# Fitting a nanobody to a Streptomyces DUF6907 protein

A tryptophan sits on a strand at the binding site of this target, a DUF6907 domain-containing protein from Streptomyces. Tyrosines and small nonpolar residues keep it company, and an acidic stretch lies nearby. The binder is a nanobody with three binding loops, CDR1 to CDR3. Nothing here is measured: every structure and outcome is a computed prediction.

Target sequence: MTARTVSIETSDHGTVEVPEPAWCTGAAHPDGVERDAIAHTGPTINVMADTERGPRRLLELLLWADAFPTPANRHGDAVYVAVQLLDGDYFGYDVTGLDGLAADLLEAAGRVRYMARRLAVENRGGDR

Starting nanobody: QVQLVESGGGSVQAGGSLRLSCAASGSSYMPVLMGWYRQAPGKQRELVAAIKFMGGTRYADFVKGRFTISRDNAKNTVYLQMNSLKPEDTAVYYCKANAFRISGQPELYEYWGQGTQVTVSS

Predicted complex (target, then binder):
Amino acid sequence: MTARTVSIETSDHGTVEVPEPAWCTGAAHPDGVERDAIAHTGPTINVMADTERGPRRLLELLLWADAFPTPANRHGDAVYVAVQLLDGDYFGYDVTGLDGLAADLLEAAGRVRYMARRLAVENRGGDR
Amino acid sequence: QVQLVESGGGSVQAGGSLRLSCAASGSSYMPVLMGWYRQAPGKQRELVAAIKFMGGTRYADFVKGRFTISRDNAKNTVYLQMNSLKPEDTAVYYCKANAFRISGQPELYEYWGQGTQVTVSS
């Protein structure tokens, strides 16, 4: 995939040329921002659960990258996934972190399945 | 909306220390960049220190290792530890956040705190 370059007028470093990955929506690099605030964000992926009161968001995920990363980035990678849990704060995940999150979600699915079986048993006992 | 509340300013003697705090509250947001700016009378506002969402930091040249910016994720609070203070550090210190709101109208928003006075006596 070929990334394009966009010119962004910063508030502190003049106009800069920023490579824009094909997945970037452009929403995090308006003109007039500090260079260090320029970022690339992908479209959101929403994991929803149906409820009797309508759909509710369990997770929101998107690709994220600082356009001008600092050398002290703890993860070392330029691109990561930002995840919002249950309308809470956002967390940054690398590949290993996402694999861990996926494992946690699989375990949670198992627990929900167990409760569905338990409920079926309880309702048969009362089905008279 | 995000609200930024600064605290920790005050008066100290030269060589002293202060710790500024900036607590962020409000609707869900991704704090792309948070930082401290200062403005002394008759001078332009200038960056002091900033911290990125994933922890990378940046400091103005005049800091020269005297100040440290940090974040306590459990309290959603950014700190500026100011050591070896000089009279030229006297200014109003402002917390700033560049926050990305993903839901609704995705856009990068800028928020400022009210400012906290730091005064360093000779």

Numbering runs sequentially along each chain and follows no antibody scheme. Each mutation is made in the binder and compared with the best design so far.

## 1. Lys96Arg

Q: What does Lys96Arg do in CDR3?

A: The ranking is essentially unchanged, so the starting design stays. Both side chains lie against the target's Glu34 and form a salt bridge with it, suggesting that either positive group serves.

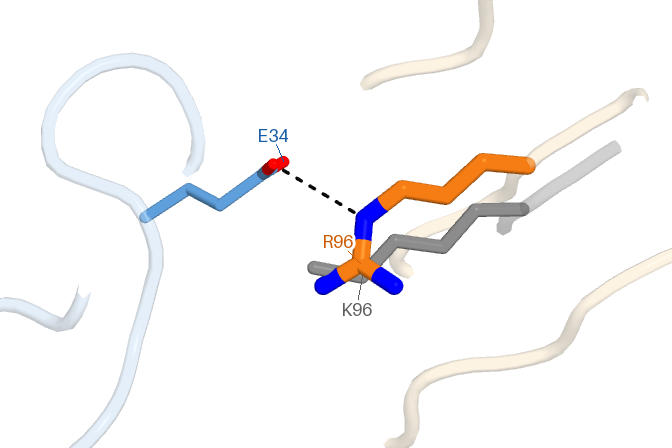
Lys96Arg beside target Glu34, with the old side chain gray, the new one orange and target residues blue. The close-ups each come from a single predicted structure, whose polar contacts are dashed; the text follows the consensus of the predictions, so the two can differ.

## 2. Lys52Leu

Q: How does Lys52Leu fare in CDR2?

A: It ranks far lower and is dropped. Lysine forms a salt bridge with target Asp36 and hydrogen bonds to the backbones of Asp36 and Phe68. Leucine's side chain can do neither, a likely reason why the variant has no reliably predicted pose.

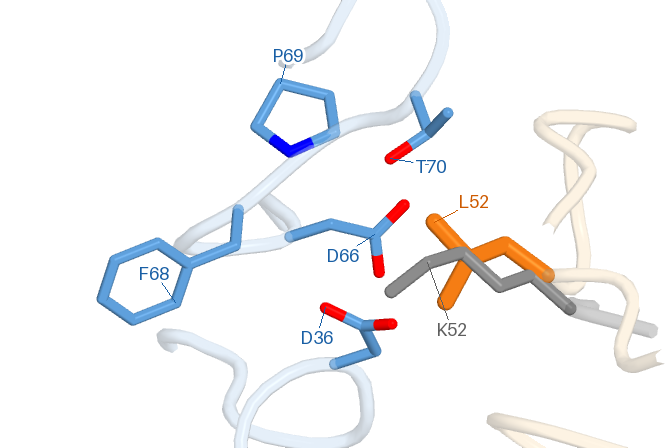
Lys52Leu with target Asp36, Asp66, Phe68 and Thr70.

## 3. Met30Arg

Q: What follows from Met30Arg in CDR1?

A: Predicted affinity falls steeply, and methionine stays. It rests on the target's Trp64, Ala82 and Tyr90, a largely nonpolar surface that probably accommodates a charge poorly. With arginine, the binder's placement becomes uncertain.

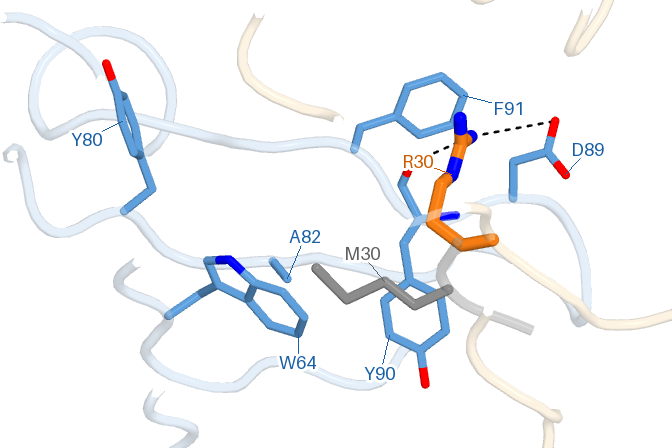
Met30Arg with target Trp64, Ala82 and Tyr90.

## 4. Lys52Arg

Q: And Lys52Arg, back in CDR2?

A: It is computed to be unfavorable and is set aside. The charge survives, yet no dependable pose emerges. Arginine's broad, flat tip may not fit where lysine's compact amino group reaches both target Asp36 and the nearby backbone.

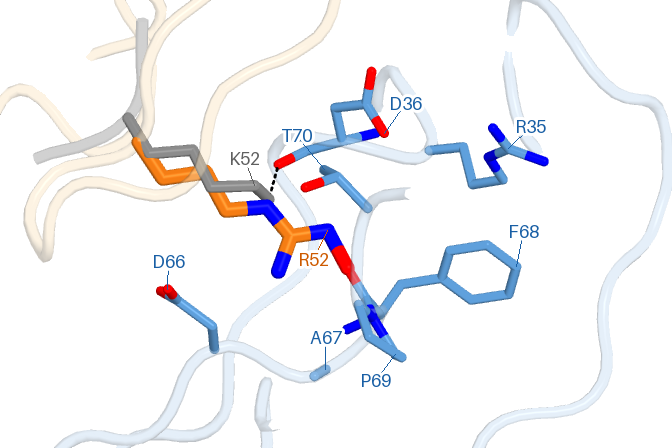
Lys52Arg with target Asp36, Asp66 and Phe68.

## 5. Ile102Ala

Q: What happens with Ile102Ala in CDR3?

A: It ranks higher and is carried forward. Isoleucine presses against target Glu60, Leu62 and Tyr90, whereas alanine only grazes Thr44, Glu60 and Tyr90. Meanwhile the binder's Phe53 gains contact with target Trp64 as its Phe100 loses it. Removing bulk beside a charged glutamate may let the loops settle, though the contacts alone do not explain the gain.

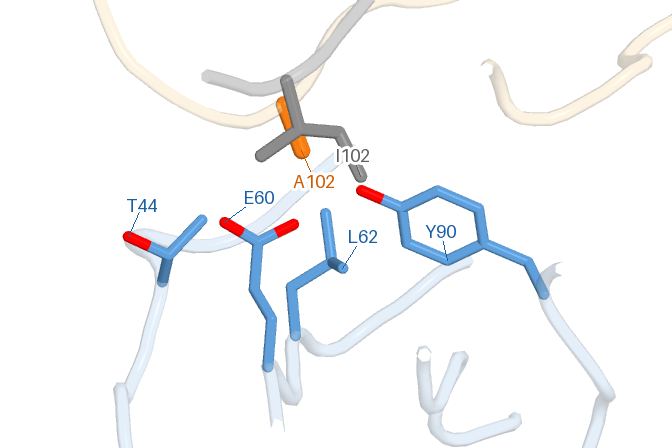
Ile102Ala with target Thr44, Glu60, Leu62 and Tyr90.

## 6. Met54Asp

Q: Where does Met54Asp, in CDR2, rank?

A: Lower, so it is not kept. Methionine lies against target Tyr80 and Gly92. Aspartate leaves them to hydrogen bond with Thr70 and Asn73, ending up near the like charge of Asp66. The binder's Lys52 also loses its hydrogen bond to the backbone of target Asp36. The new polar contacts, including salt bridges elsewhere, apparently fail to compensate.

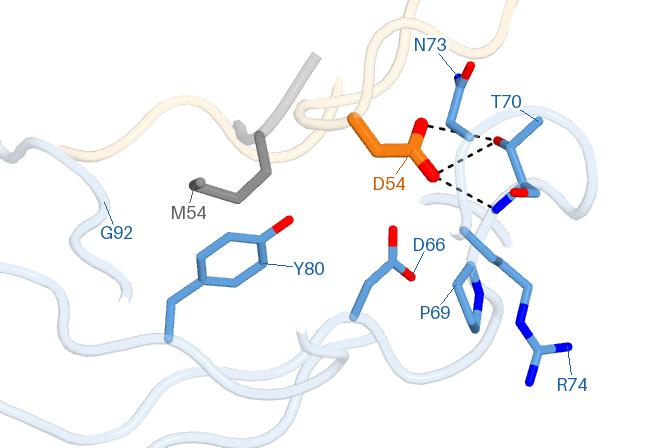
Met54Asp with target Asp66, Thr70, Asn73 and Tyr80.

## 7. Met54Phe

Q: What about Met54Phe?

A: Predicted affinity drops, and methionine remains. The ring keeps target Tyr80 and Gly92 and adds Trp64, but the binder's Phe53 loses Trp64 and its Lys52 loses the salt bridge to Asp36. An added contact may cost more than it brings if it disturbs the neighbors.

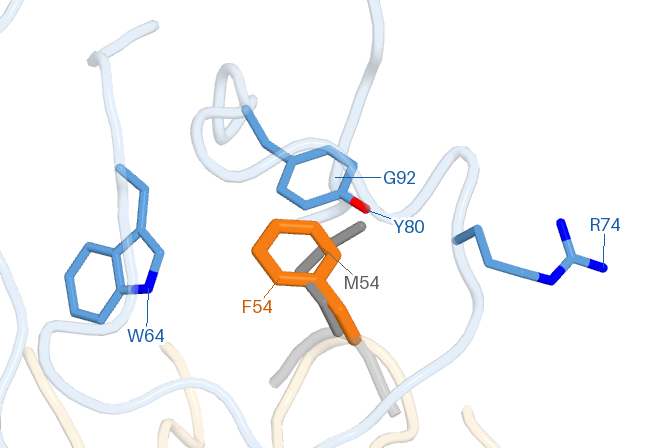
Met54Phe with target Trp64, Tyr80 and Gly92.

## 8. Glu107Pro

Q: How does Glu107Pro affect CDR3?

A: The design ranks lower, and the mutation is discarded. Glutamate only brushes target Ala27, and proline makes no lasting contact. So small a difference explains little; proline's restricted backbone may alter the loop's shape.

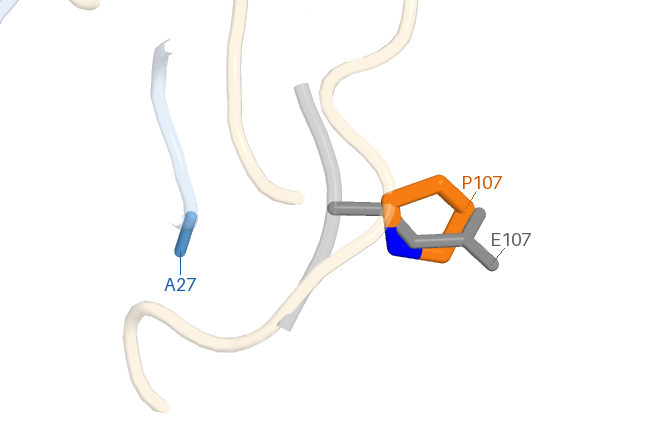
Glu107Pro near target Ala27.

## 9. Pro31Tyr

Q: What comes of Pro31Tyr in CDR1?

A: It is computed to be neutral and is not adopted. Neither residue touches the target consistently, so the aromatic ring seems to have nothing to work with.

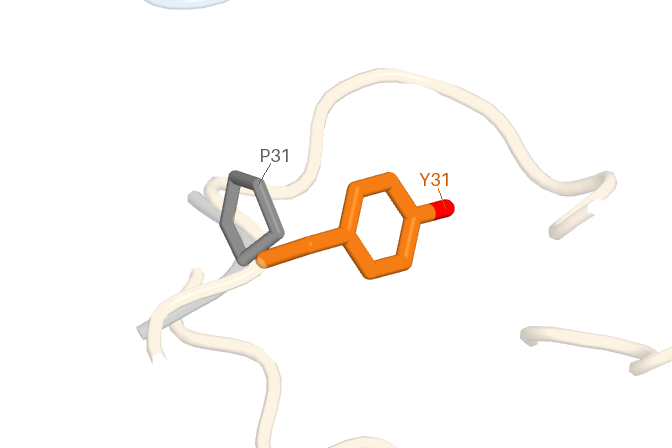
Pro31Tyr, with no target residue near enough to draw.

## 10. Met54Arg

Q: How does Met54Arg compare?

A: It is unfavorable in the prediction and is left behind. Arginine lies along target His75 and Tyr80 but gives up Gly92. The binder's Phe53 loses target Trp64 and Gly92, and its Lys52 again loses the Asp36 salt bridge, which suggests that position 54 helps seat all of CDR2.

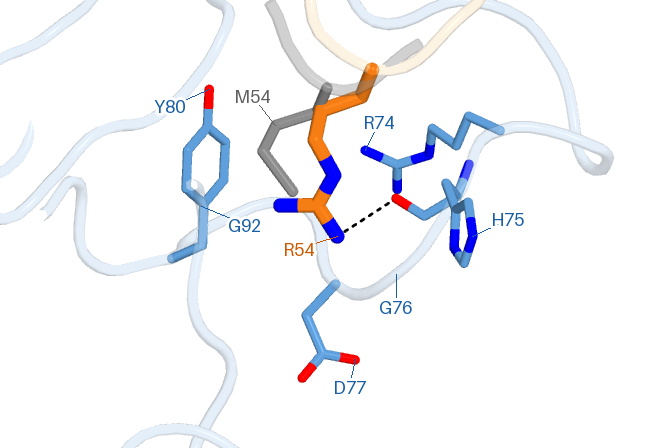
Met54Arg with target His75, Tyr80 and Gly92.

## 11. Lys52Val

Q: What is the effect of Lys52Val?

A: Predicted affinity falls sharply, so lysine is retained. Valine is too short and nonpolar to replace the bonds to target Asp36 and Phe68, and no trustworthy pose is found. Taken with leucine and arginine, this implies that both charge and shape matter here.

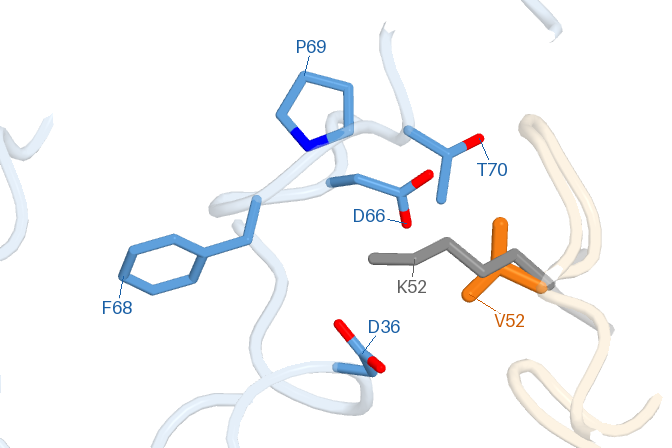
Lys52Val, overlaid on the earlier design's pose, with target Asp36, Asp66 and Phe68.

## 12. Met54Gln

Q: Where does Met54Gln leave the design?

A: It ranks much lower and is rejected. Glutamine touches target His75 and Tyr80 and makes a backbone hydrogen bond with Arg74, but Gly92 is lost, as is the salt bridge from binder Lys52 to target Asp36. Every replacement tried here disturbs that pairing in some way, so methionine's flexible, nonpolar chain may support it best. Why glutamine costs the most is unclear.

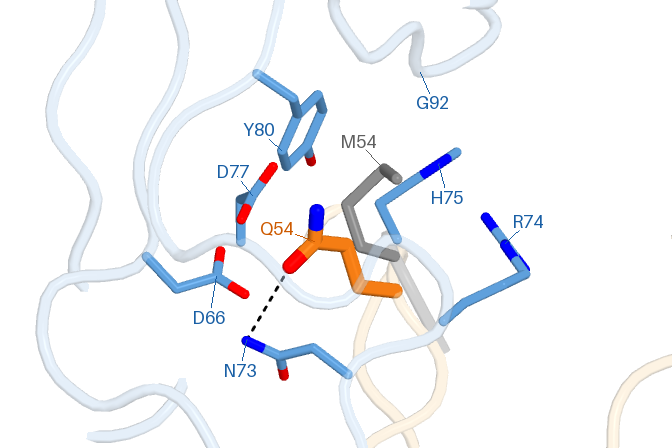
Met54Gln with target Arg74, His75, Tyr80 and Gly92.

## 13. Val32Trp

Q: What does Val32Trp bring to CDR1?

A: It is computed to be strongly unfavorable, and valine stays. Valine sits against the target's small Ala37, where tryptophan probably lacks room. The variant's pose cannot be predicted with confidence.

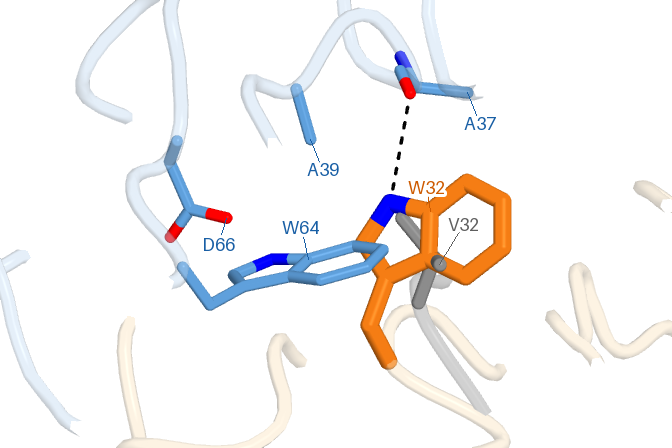
Val32Trp with target Ala37, Ala39 and Trp64.

## 14. Asn98Tyr

Q: How does Asn98Tyr fare in CDR3?

A: Predicted affinity rises, and the mutation joins Ile102Ala in the best design so far. Asparagine touches only target Ala37. Tyrosine keeps that contact, extends to Val33 and Glu34, and hydrogen bonds to the Glu34 backbone. It appears to fill unused space while supplying a polar partner. Elsewhere, binder Lys52 gains a salt bridge to target Asp66.

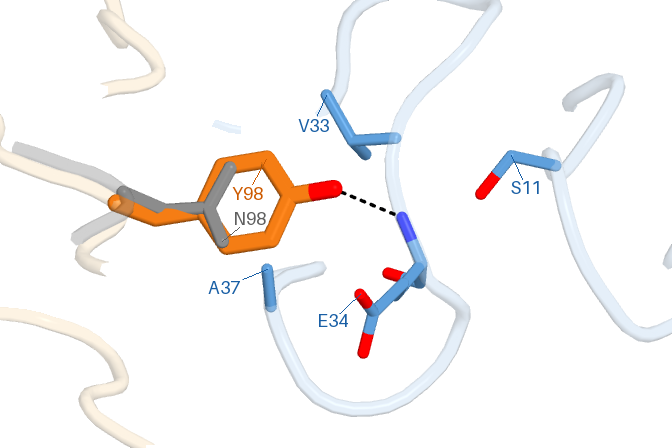
Asn98Tyr with target Val33, Glu34 and Ala37.

## 15. Arg58Tyr

Q: What results from Arg58Tyr in CDR2?

A: The design ranks lower, so arginine is kept. Arginine forms a salt bridge with target Asp36, despite sitting near the like charge of Arg35. Tyrosine removes that repulsion and still touches Asp36, but the lost salt bridge seems to matter more.

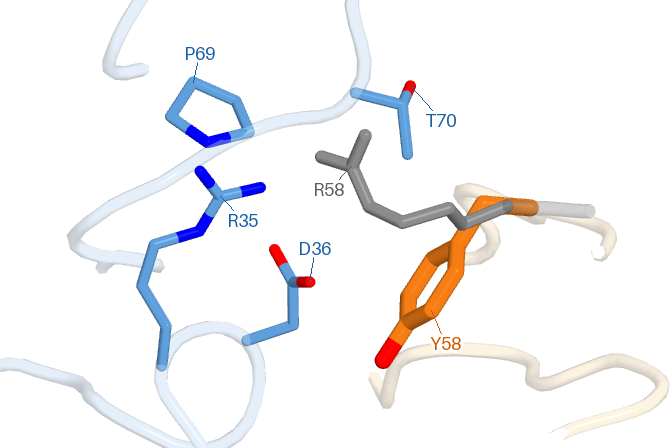
Arg58Tyr with target Arg35 and Asp36.

## 16. Met30Ile

Q: What happens with Met30Ile in CDR1?

A: It is computed to be favorable and is carried forward. Isoleucine keeps target Trp64 and Tyr90, exchanging Tyr80 and Ala82 for Leu62. The binder's Phe53 takes up Trp64 and Ala82, while its Lys52 loses the Asp66 salt bridge. A compact, uncharged side chain may share this nonpolar surface with Phe53 more comfortably.

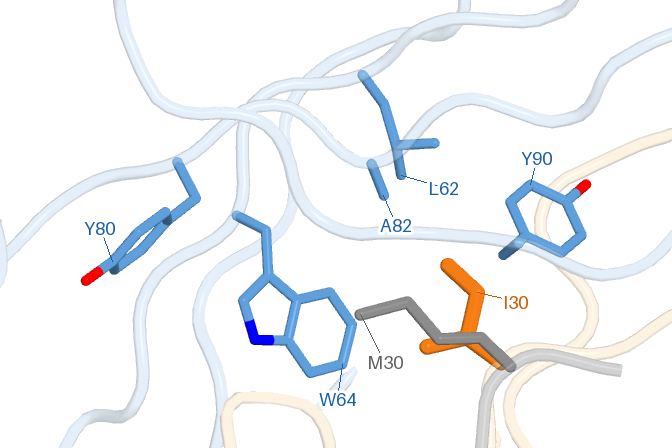
Met30Ile with target Leu62, Trp64 and Tyr90.

## 17. Pro31Arg

Q: What does Pro31Arg do in CDR1?

A: Predicted affinity holds about level, and proline stays. Arginine forms a salt bridge with target Asp89 where proline had no stable contact. The pair may be exposed to water, which would weaken its contribution.

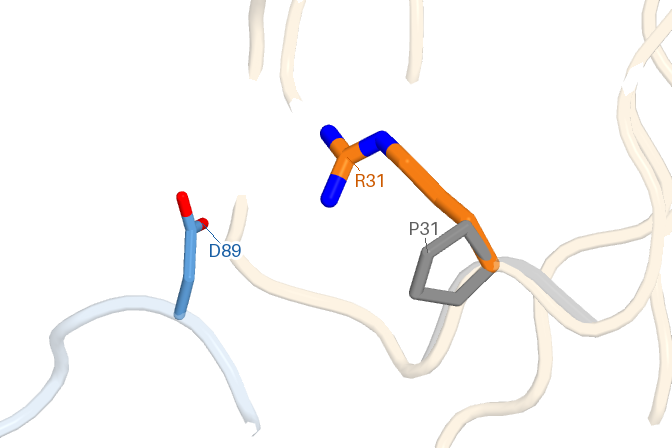
Pro31Arg with target Asp89.

## The resulting design

The best design overall carries Met30Ile/Asn98Tyr/Ile102Ala. It ranks far higher than the start, and its interface is confidently predicted.

Final sequence: QVQLVESGGGSVQAGGSLRLSCAASGSSYIPVLMGWYRQAPGKQRELVAAIKFMGGTRYADFVKGRFTISRDNAKNTVYLQMNSLKPEDTAVYYCKAYAFRASGQPELYEYWGQGTQVTVSS

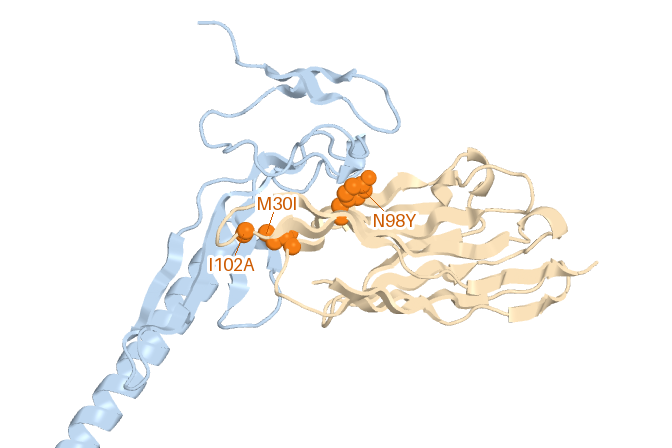
The final complex, with the target pale blue, the binder pale orange and the mutated side chains as orange spheres.

## What this target wants

At the target's acidic stretch, the predictions favor positive charge: lysine specifically at binder position 52 and arginine at 58, both facing Asp36, and either lysine or arginine at 96, facing Glu34. Tyrosine at binder position 98 adds packing and a backbone hydrogen bond there.

Around target Trp64, Tyr80 and Tyr90, they favor nonpolar binder side chains of fitting size: isoleucine at 30, valine at 32, methionine at 54 and a small alanine at 102. The binder's Phe53 spans this surface too, although it is never varied.

They disfavor replacing binder Lys52 or Met54 with any residue tried, and also arginine at 30, tryptophan at 32, tyrosine at 58 and proline at 107. Position 31 tolerates change without gain. Added contacts alone do not raise predicted affinity; the favored design keeps its links to target Asp36 intact while refining the packing nearby.